Substitutions in a minibinder against an Acinetobacter DUF3077 protein

The target was a DUF3077 domain-containing protein from Acinetobacter.

Target sequence: MSIKELEIKKIDVGLAPSAIAQDIFTKAVSPVMGILKQEGGDAVKEFSFCAMWLAMGLYVNNLSTKDAEKALNHATTNIIIQLKKLRGEV

Starting binder sequence: SSKKTRALATAAIVLIYVAGKIMQQGKGAKEKLQELLDDFADFVEKLEDGEEEDAEEILEEFIEKAEKLL

Structure prediction before any mutation:
């Protein structure tokens, strides 16, 4: 991956919020992770953890602690379900 | 390569966070988000064209612009 593969100007802010988020990740964030992968080591894991931590904070910022726990547990459960499907673990 | 890569990674983290905060504001969010994306694109271009030792200054300029949108 190179800096030239970032497609930032193709990101469409007129889309629905979830589609905007997908565009940002696909056209800016994922290419940056590709560049980090070329650096080796744990760079991609460290980046991914930080991005996850911040996004989780944004997601639950206006929720009570109890509702935040439920929201994050639900998200985690769904992520694992998708991971099992990708790995053929049903 | 190391300084430019770290600056790029940091700027991408800032992009995620500031875009998220802008989306939570409602009114004027799309205009601010477009400005943020334009500023990030300018940052990437400057980073690519600049020297490794300029990377931190170029990053700080982007962070300052991003913060002003909040």
């Amino acid at each position: 991956m190179s800096i030239k593969e970032l497609e930032i100007k193709k990101i469409d802010v007129g889309l629905a919020p979830s589609a905007i988020a997908q565009d940002i990740f696909t056209k800016a964030v994922s290419p940056v992770m590709g560049i980090l992968k070329q650096e080796g080591g744990d760079a991609v894991k460290e980046f991914s953890f930080c991005a996850m931590w911040l996004a989780m904070g944004l997601y639950v910022n206006n929720l009570s602690t109890k509702d935040a726990e439920k929201a994050l547990n639900h998200a985690t459960t769904n992520i694992i379900i998708q991971l099992k499907k990708l790995r053929g673990e049903v | 390569s190391s300084k430019k890569t770290r600056a790029l990674a940091t700027a991408a983290i800032v992009l995620i966070y500031v875009a998220g905060k802008i989306m939570q504001q409602g009114k004027g969010a799309k205009e601010k988000l477009q400005e943020l994306l334009d500023d990030f694109a300018d940052f990437v271009e400057k980073l690519e064209d600049g020297e490794e030792e300029d990377a931190e200054e170029i990053l700080e300029e982007f962070i300052e612009k991003a913060e002003k949108l909040l």

All structures described here were computed, and every effect on binding is a prediction drawn from them rather than a measurement.

In the first trial, aspartate in place of the binder's Gln34 lowered predicted affinity sharply. The glutamine, on the second helix, had only grazed the target's Val13, and the variant could not be placed reliably on the target. A charge beside a nonpolar residue may have been costly, though so faint a contact hardly explained the size of the loss.

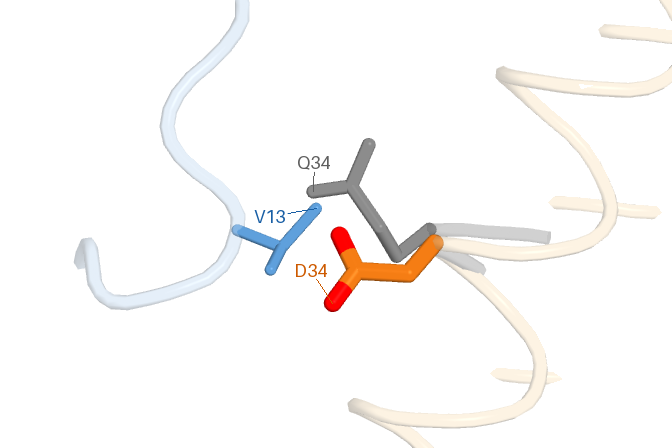
Aspartate in place of Gln34 near the target's Val13, with the old side chain gray, the new one orange and the target blue. In every panel, a dashed line is a polar contact in that particular model; the text counts only contacts that most of the models share.

When phenylalanine replaced Ala12, alanine replaced Ile13 and aspartate replaced Glu52, modelled binding fell steeply, and no dependable bound arrangement emerged. On the first helix, Ala12 had rested against the target's Val32 and Phe47, and Ile13 against its Phe47, Cys50 and Ala51. Glu52 had no lasting contact. Crowding at position 12 and a cavity at 13 were both plausible, but the substitutions could not be judged separately.

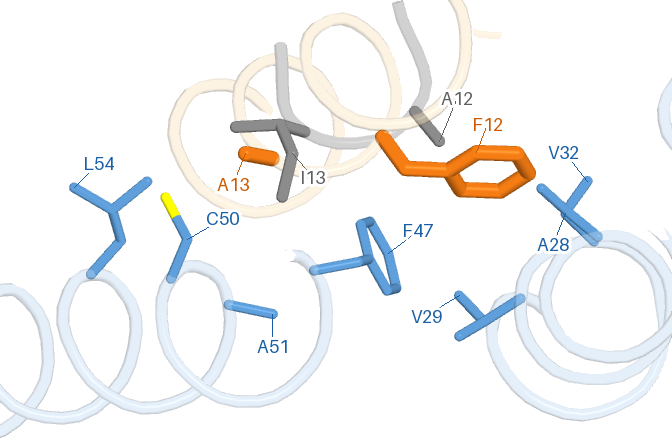
Phenylalanine for Ala12 and alanine for Ile13, with target residues including Val32, Phe47, Cys50 and Ala51.

With leucine in place of Ile13, predicted affinity rose. Leucine kept the contacts with the target's Phe47, Cys50 and Ala51 and also reached Leu54. It is the same size as isoleucine but branches farther from the backbone, which probably suited this hydrophobic patch better. This variant became the baseline.

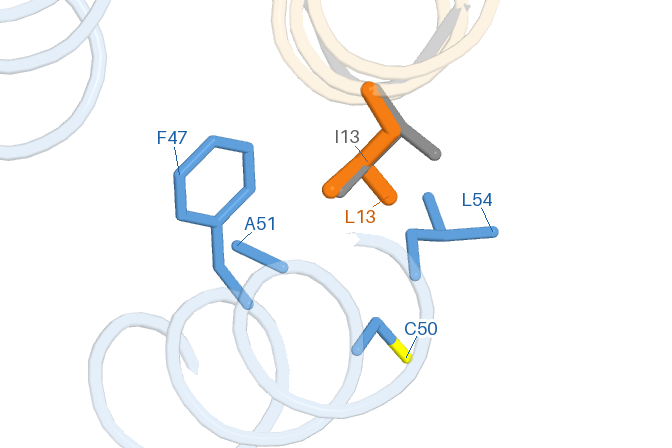
Leucine in place of Ile13, with the target's Phe47, Cys50, Ala51 and Leu54.

For alanine in place of Lys68, binding was expected to match the baseline's. Neither residue, on the binder's third helix, made steady contact with the target. The lysine stayed.

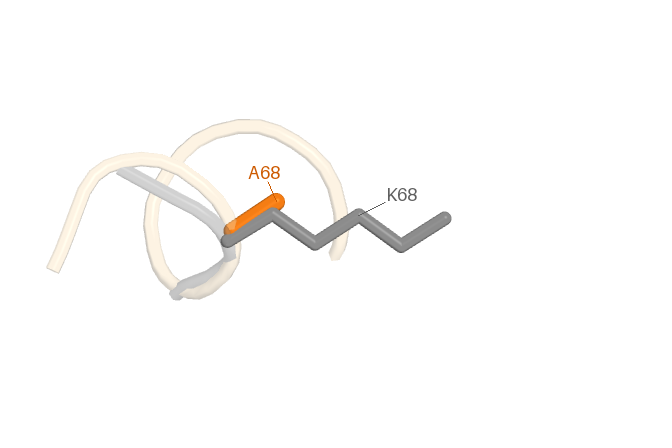
Alanine in place of Lys68, with no target residue close enough to be drawn.

According to the model, asparagine in place of Leu37 weakened binding greatly. The leucine had lain against the target's Ile8 and Ile11, whereas the variant found no convincing position on the target. An amide needs hydrogen-bonding partners that isoleucine side chains cannot offer, which likely accounted for the loss.

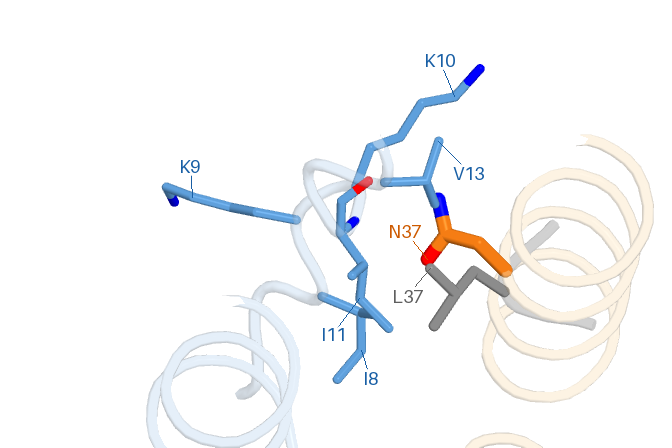
Asparagine in place of Leu37, with target residues including Ile8 and Ile11.

When leucine took the place of Ala9, computed binding dropped far below the baseline's. Both residues touched the target's Leu36 and Phe47. Elsewhere, the binder's Leu15 lost the target's Ile24, while its Val44 gained the target's Leu6. The rearrangement suggested that the larger side chain had shifted the binder in its seat.

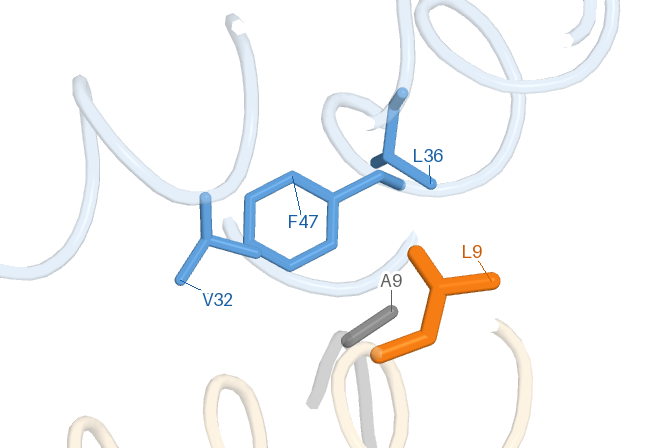
Leucine in place of Ala9, with the target's Val32, Leu36 and Phe47.

With valine for Thr10, leucine for Ala12 and serine for Gly50, predicted affinity fell. Positions 10 and 50 stayed clear of the target. Leu12 added the target's Ala28 and Val29 to the alanine's partners, but the binder's Leu15 and Met23 parted from the target's Ile24 and Pro17, respectively. Bulk at position 12 may have been responsible, although it was never tested alone.

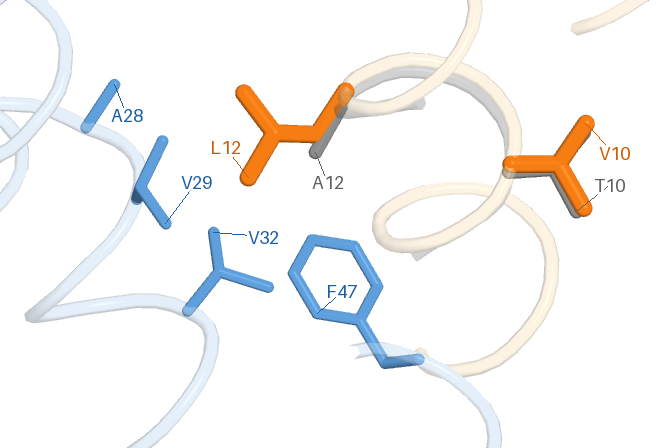
Leucine for Ala12 and valine for Thr10, with the target's Ala28, Val29, Val32 and Phe47.

The variant with arginine in place of Lys30 was expected to bind more tightly than the baseline. The lysine had hydrogen-bonded to the backbone of Val13 and Leu15 in a target loop and leaned on Val13. Arginine, whose guanidinium group can donate hydrogen bonds over a wider span, engaged the backbone of Gly14 as well, while the binder's Met23 lost the target's Ile20. The added bonding may have helped, though the contacts alone could not establish that. This variant became the baseline.

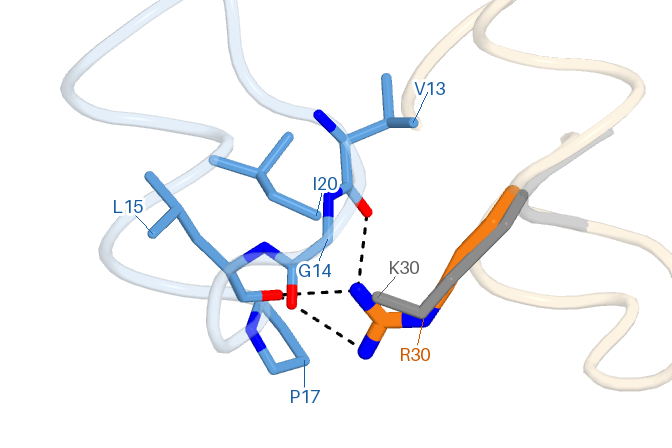
Arginine in place of Lys30, with target residues including Val13, Gly14 and Leu15.

In the model, glycine in place of Ala19 left affinity essentially unchanged. The alanine had merely brushed the target's Ile24, and glycine made no lasting contact, so the methyl group apparently contributed little. The baseline stood.

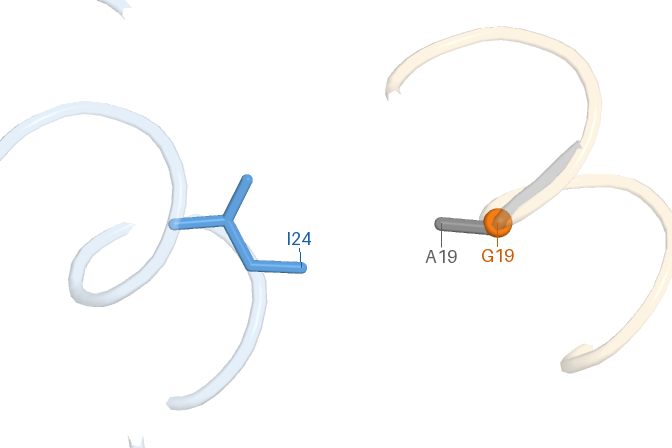
Glycine in place of Ala19, with the target's Ile24.

When serine replaced Val44, predicted binding stayed level. A faint contact with the target's Ile8 gave way to an equally faint one with Ile3, and the binder's Leu8 and Leu47 picked up the target's Ile35 and Ile3, respectively. The position seemed peripheral enough to accept a polar group, but serine was not carried forward.

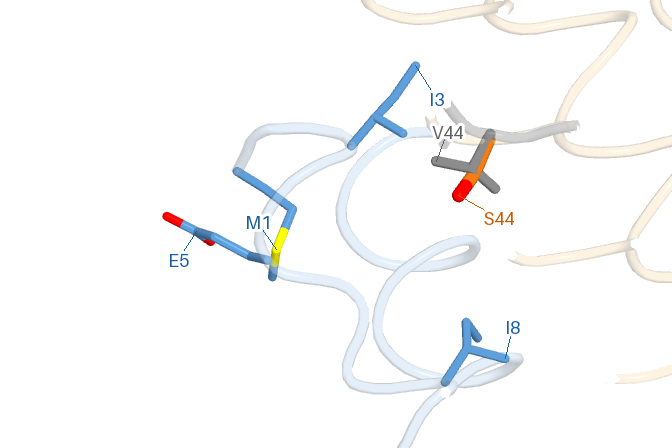
Serine in place of Val44, with the target's Met1, Ile3, Glu5 and Ile8.

With phenylalanine in place of Glu67, computed affinity held. Neither residue engaged the target from the third helix. Elsewhere, the backbone of the binder's Ser1 gained a hydrogen bond to the target's Glu39, and its Tyr17 lost the target's Leu58. The glutamate was retained.

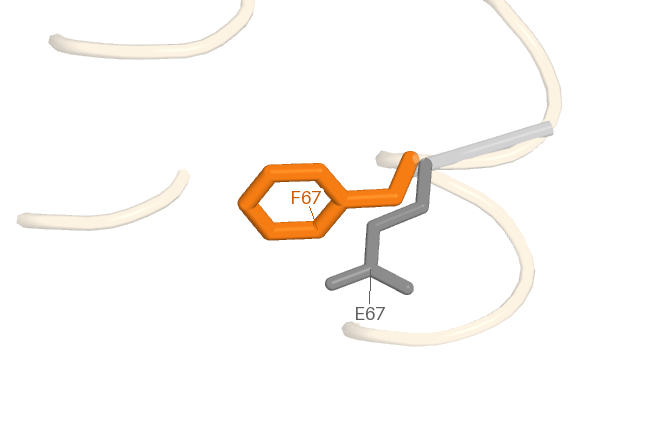
Phenylalanine in place of Glu67, with no target residue within drawing range.

For valine in place of Ala9, binding was expected to be much weaker than the baseline's. Valine still met the target's Leu36 and Phe47, but the binder's Thr5 no longer lay against the target's Glu39, while its Leu8 gained the target's Ile3. Together with the leucine result, this suggested room for little more than a methyl group at position 9.

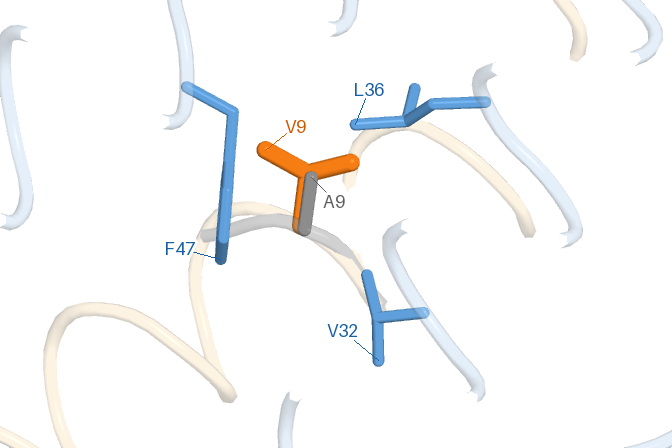
Valine in place of Ala9, with the target's Val32, Leu36 and Phe47.

By the model's estimate, leucine in place of Arg30 made little difference to affinity. The hydrogen bonds to the target's loop disappeared, and leucine rested on its Val13 instead. The binder's Leu8, Met23 and Gln34 also gained the target's Ile3, Ile20 and Val13, respectively. The hydrogen bonds thus appeared dispensable, perhaps because nonpolar contact compensated. Arginine remained in the baseline.

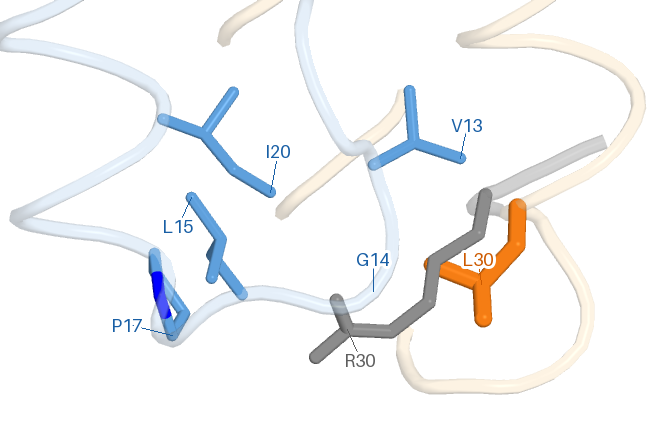
Leucine in place of Arg30, with target residues including Val13, Gly14 and Leu15.

When histidine replaced Glu45, modelled binding stayed about the same. The glutamate had no steady partner, whereas histidine lay against the target's Glu5 and hydrogen-bonded to it. The binder's Leu8 and Gln34 again gained their contacts, and its Tyr17 lost the target's Leu58. Water competes for exposed hydrogen bonds, which may explain the lack of benefit. Histidine was not kept.

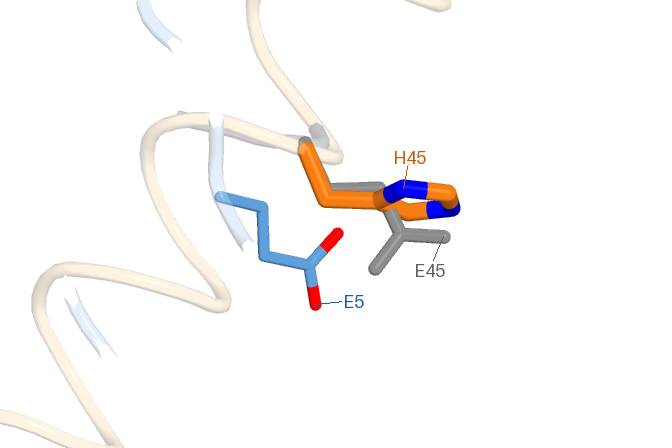
Histidine in place of Glu45, with the target's Glu5.

With asparagine for Gly28, lysine for Ile63 and alanine for Lys68, predicted affinity rose. Position 28 lay in a loop and the others on the third helix, and none touched the target steadily before or after. The binder's Leu8 gained the target's Ile3, but that had also happened without benefit, so the contacts left the improvement unexplained. Alanine at 68 had been neutral alone, and the other substitutions were never isolated. All three entered the baseline.

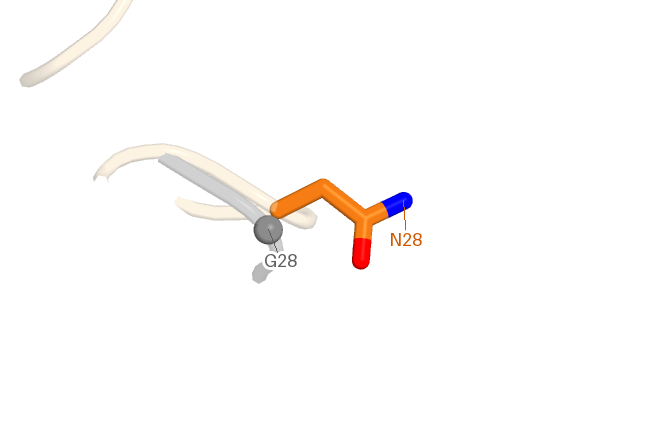
Asparagine in place of Gly28, with no target residue near enough to be drawn.

For arginine in place of Lys4, methionine in place of Leu33 and aspartate in place of Gln34, expected binding was far weaker than the baseline's. Position 4 lost the target's Met1, position 33 kept Ile20 but traded Val13 for Ile24, and position 34 lost Val13. The binder's Arg30 also lost its hydrogen bond to Val13, while its Leu8 and Met23 left the target's Ile3 and Pro17. Aspartate, already damaging alone, was the likeliest cause, though the others may have contributed.

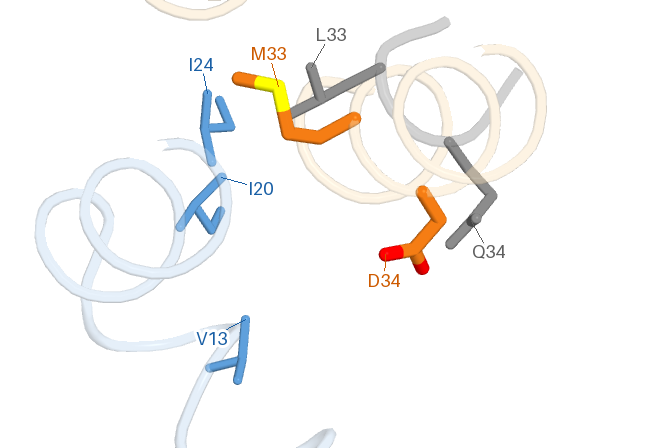
Methionine for Leu33 and aspartate for Gln34, with the target's Val13, Ile20 and Ile24.

The best design carried Leu13, Asn28, Arg30, Lys63 and Ala68. Its interface was modelled with confidence, and it was predicted to bind far better than the starting design.

Final binder sequence: SSKKTRALATAALVLIYVAGKIMQQGKNAREKLQELLDDFADFVEKLEDGEEEDAEEILEEFKEKAEALL

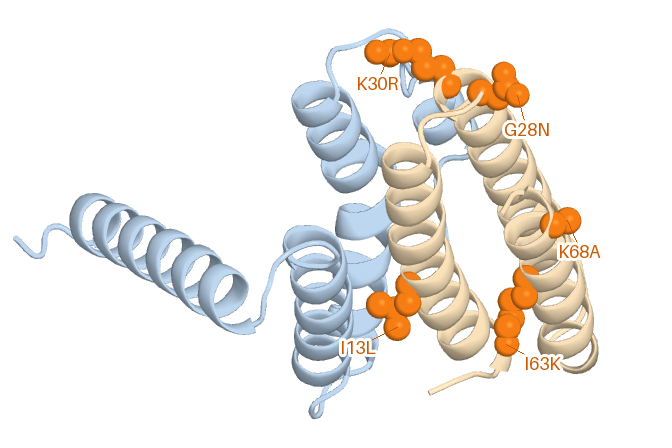
The final complex, with the target pale blue, the binder pale orange and the side chains that differ from the start as orange spheres.

The predictions favored a closely fitted, largely hydrophobic interface built on the binder's first two helices. Around the target's Phe47, they favored alanine at binder position 9, leucine at 13 and, less certainly, alanine at 12. Along the target's stretch from Ile8 to Leu15, they favored leucine at 37, glutamine over aspartate at 34, and arginine at 30, where leucine served about as well. Binder positions 19, 44, 45, 67 and 68 tolerated the substitutions tried. The changes to avoid were added bulk at position 9, a polar side chain such as asparagine at 37 and aspartate beside the target's Val13.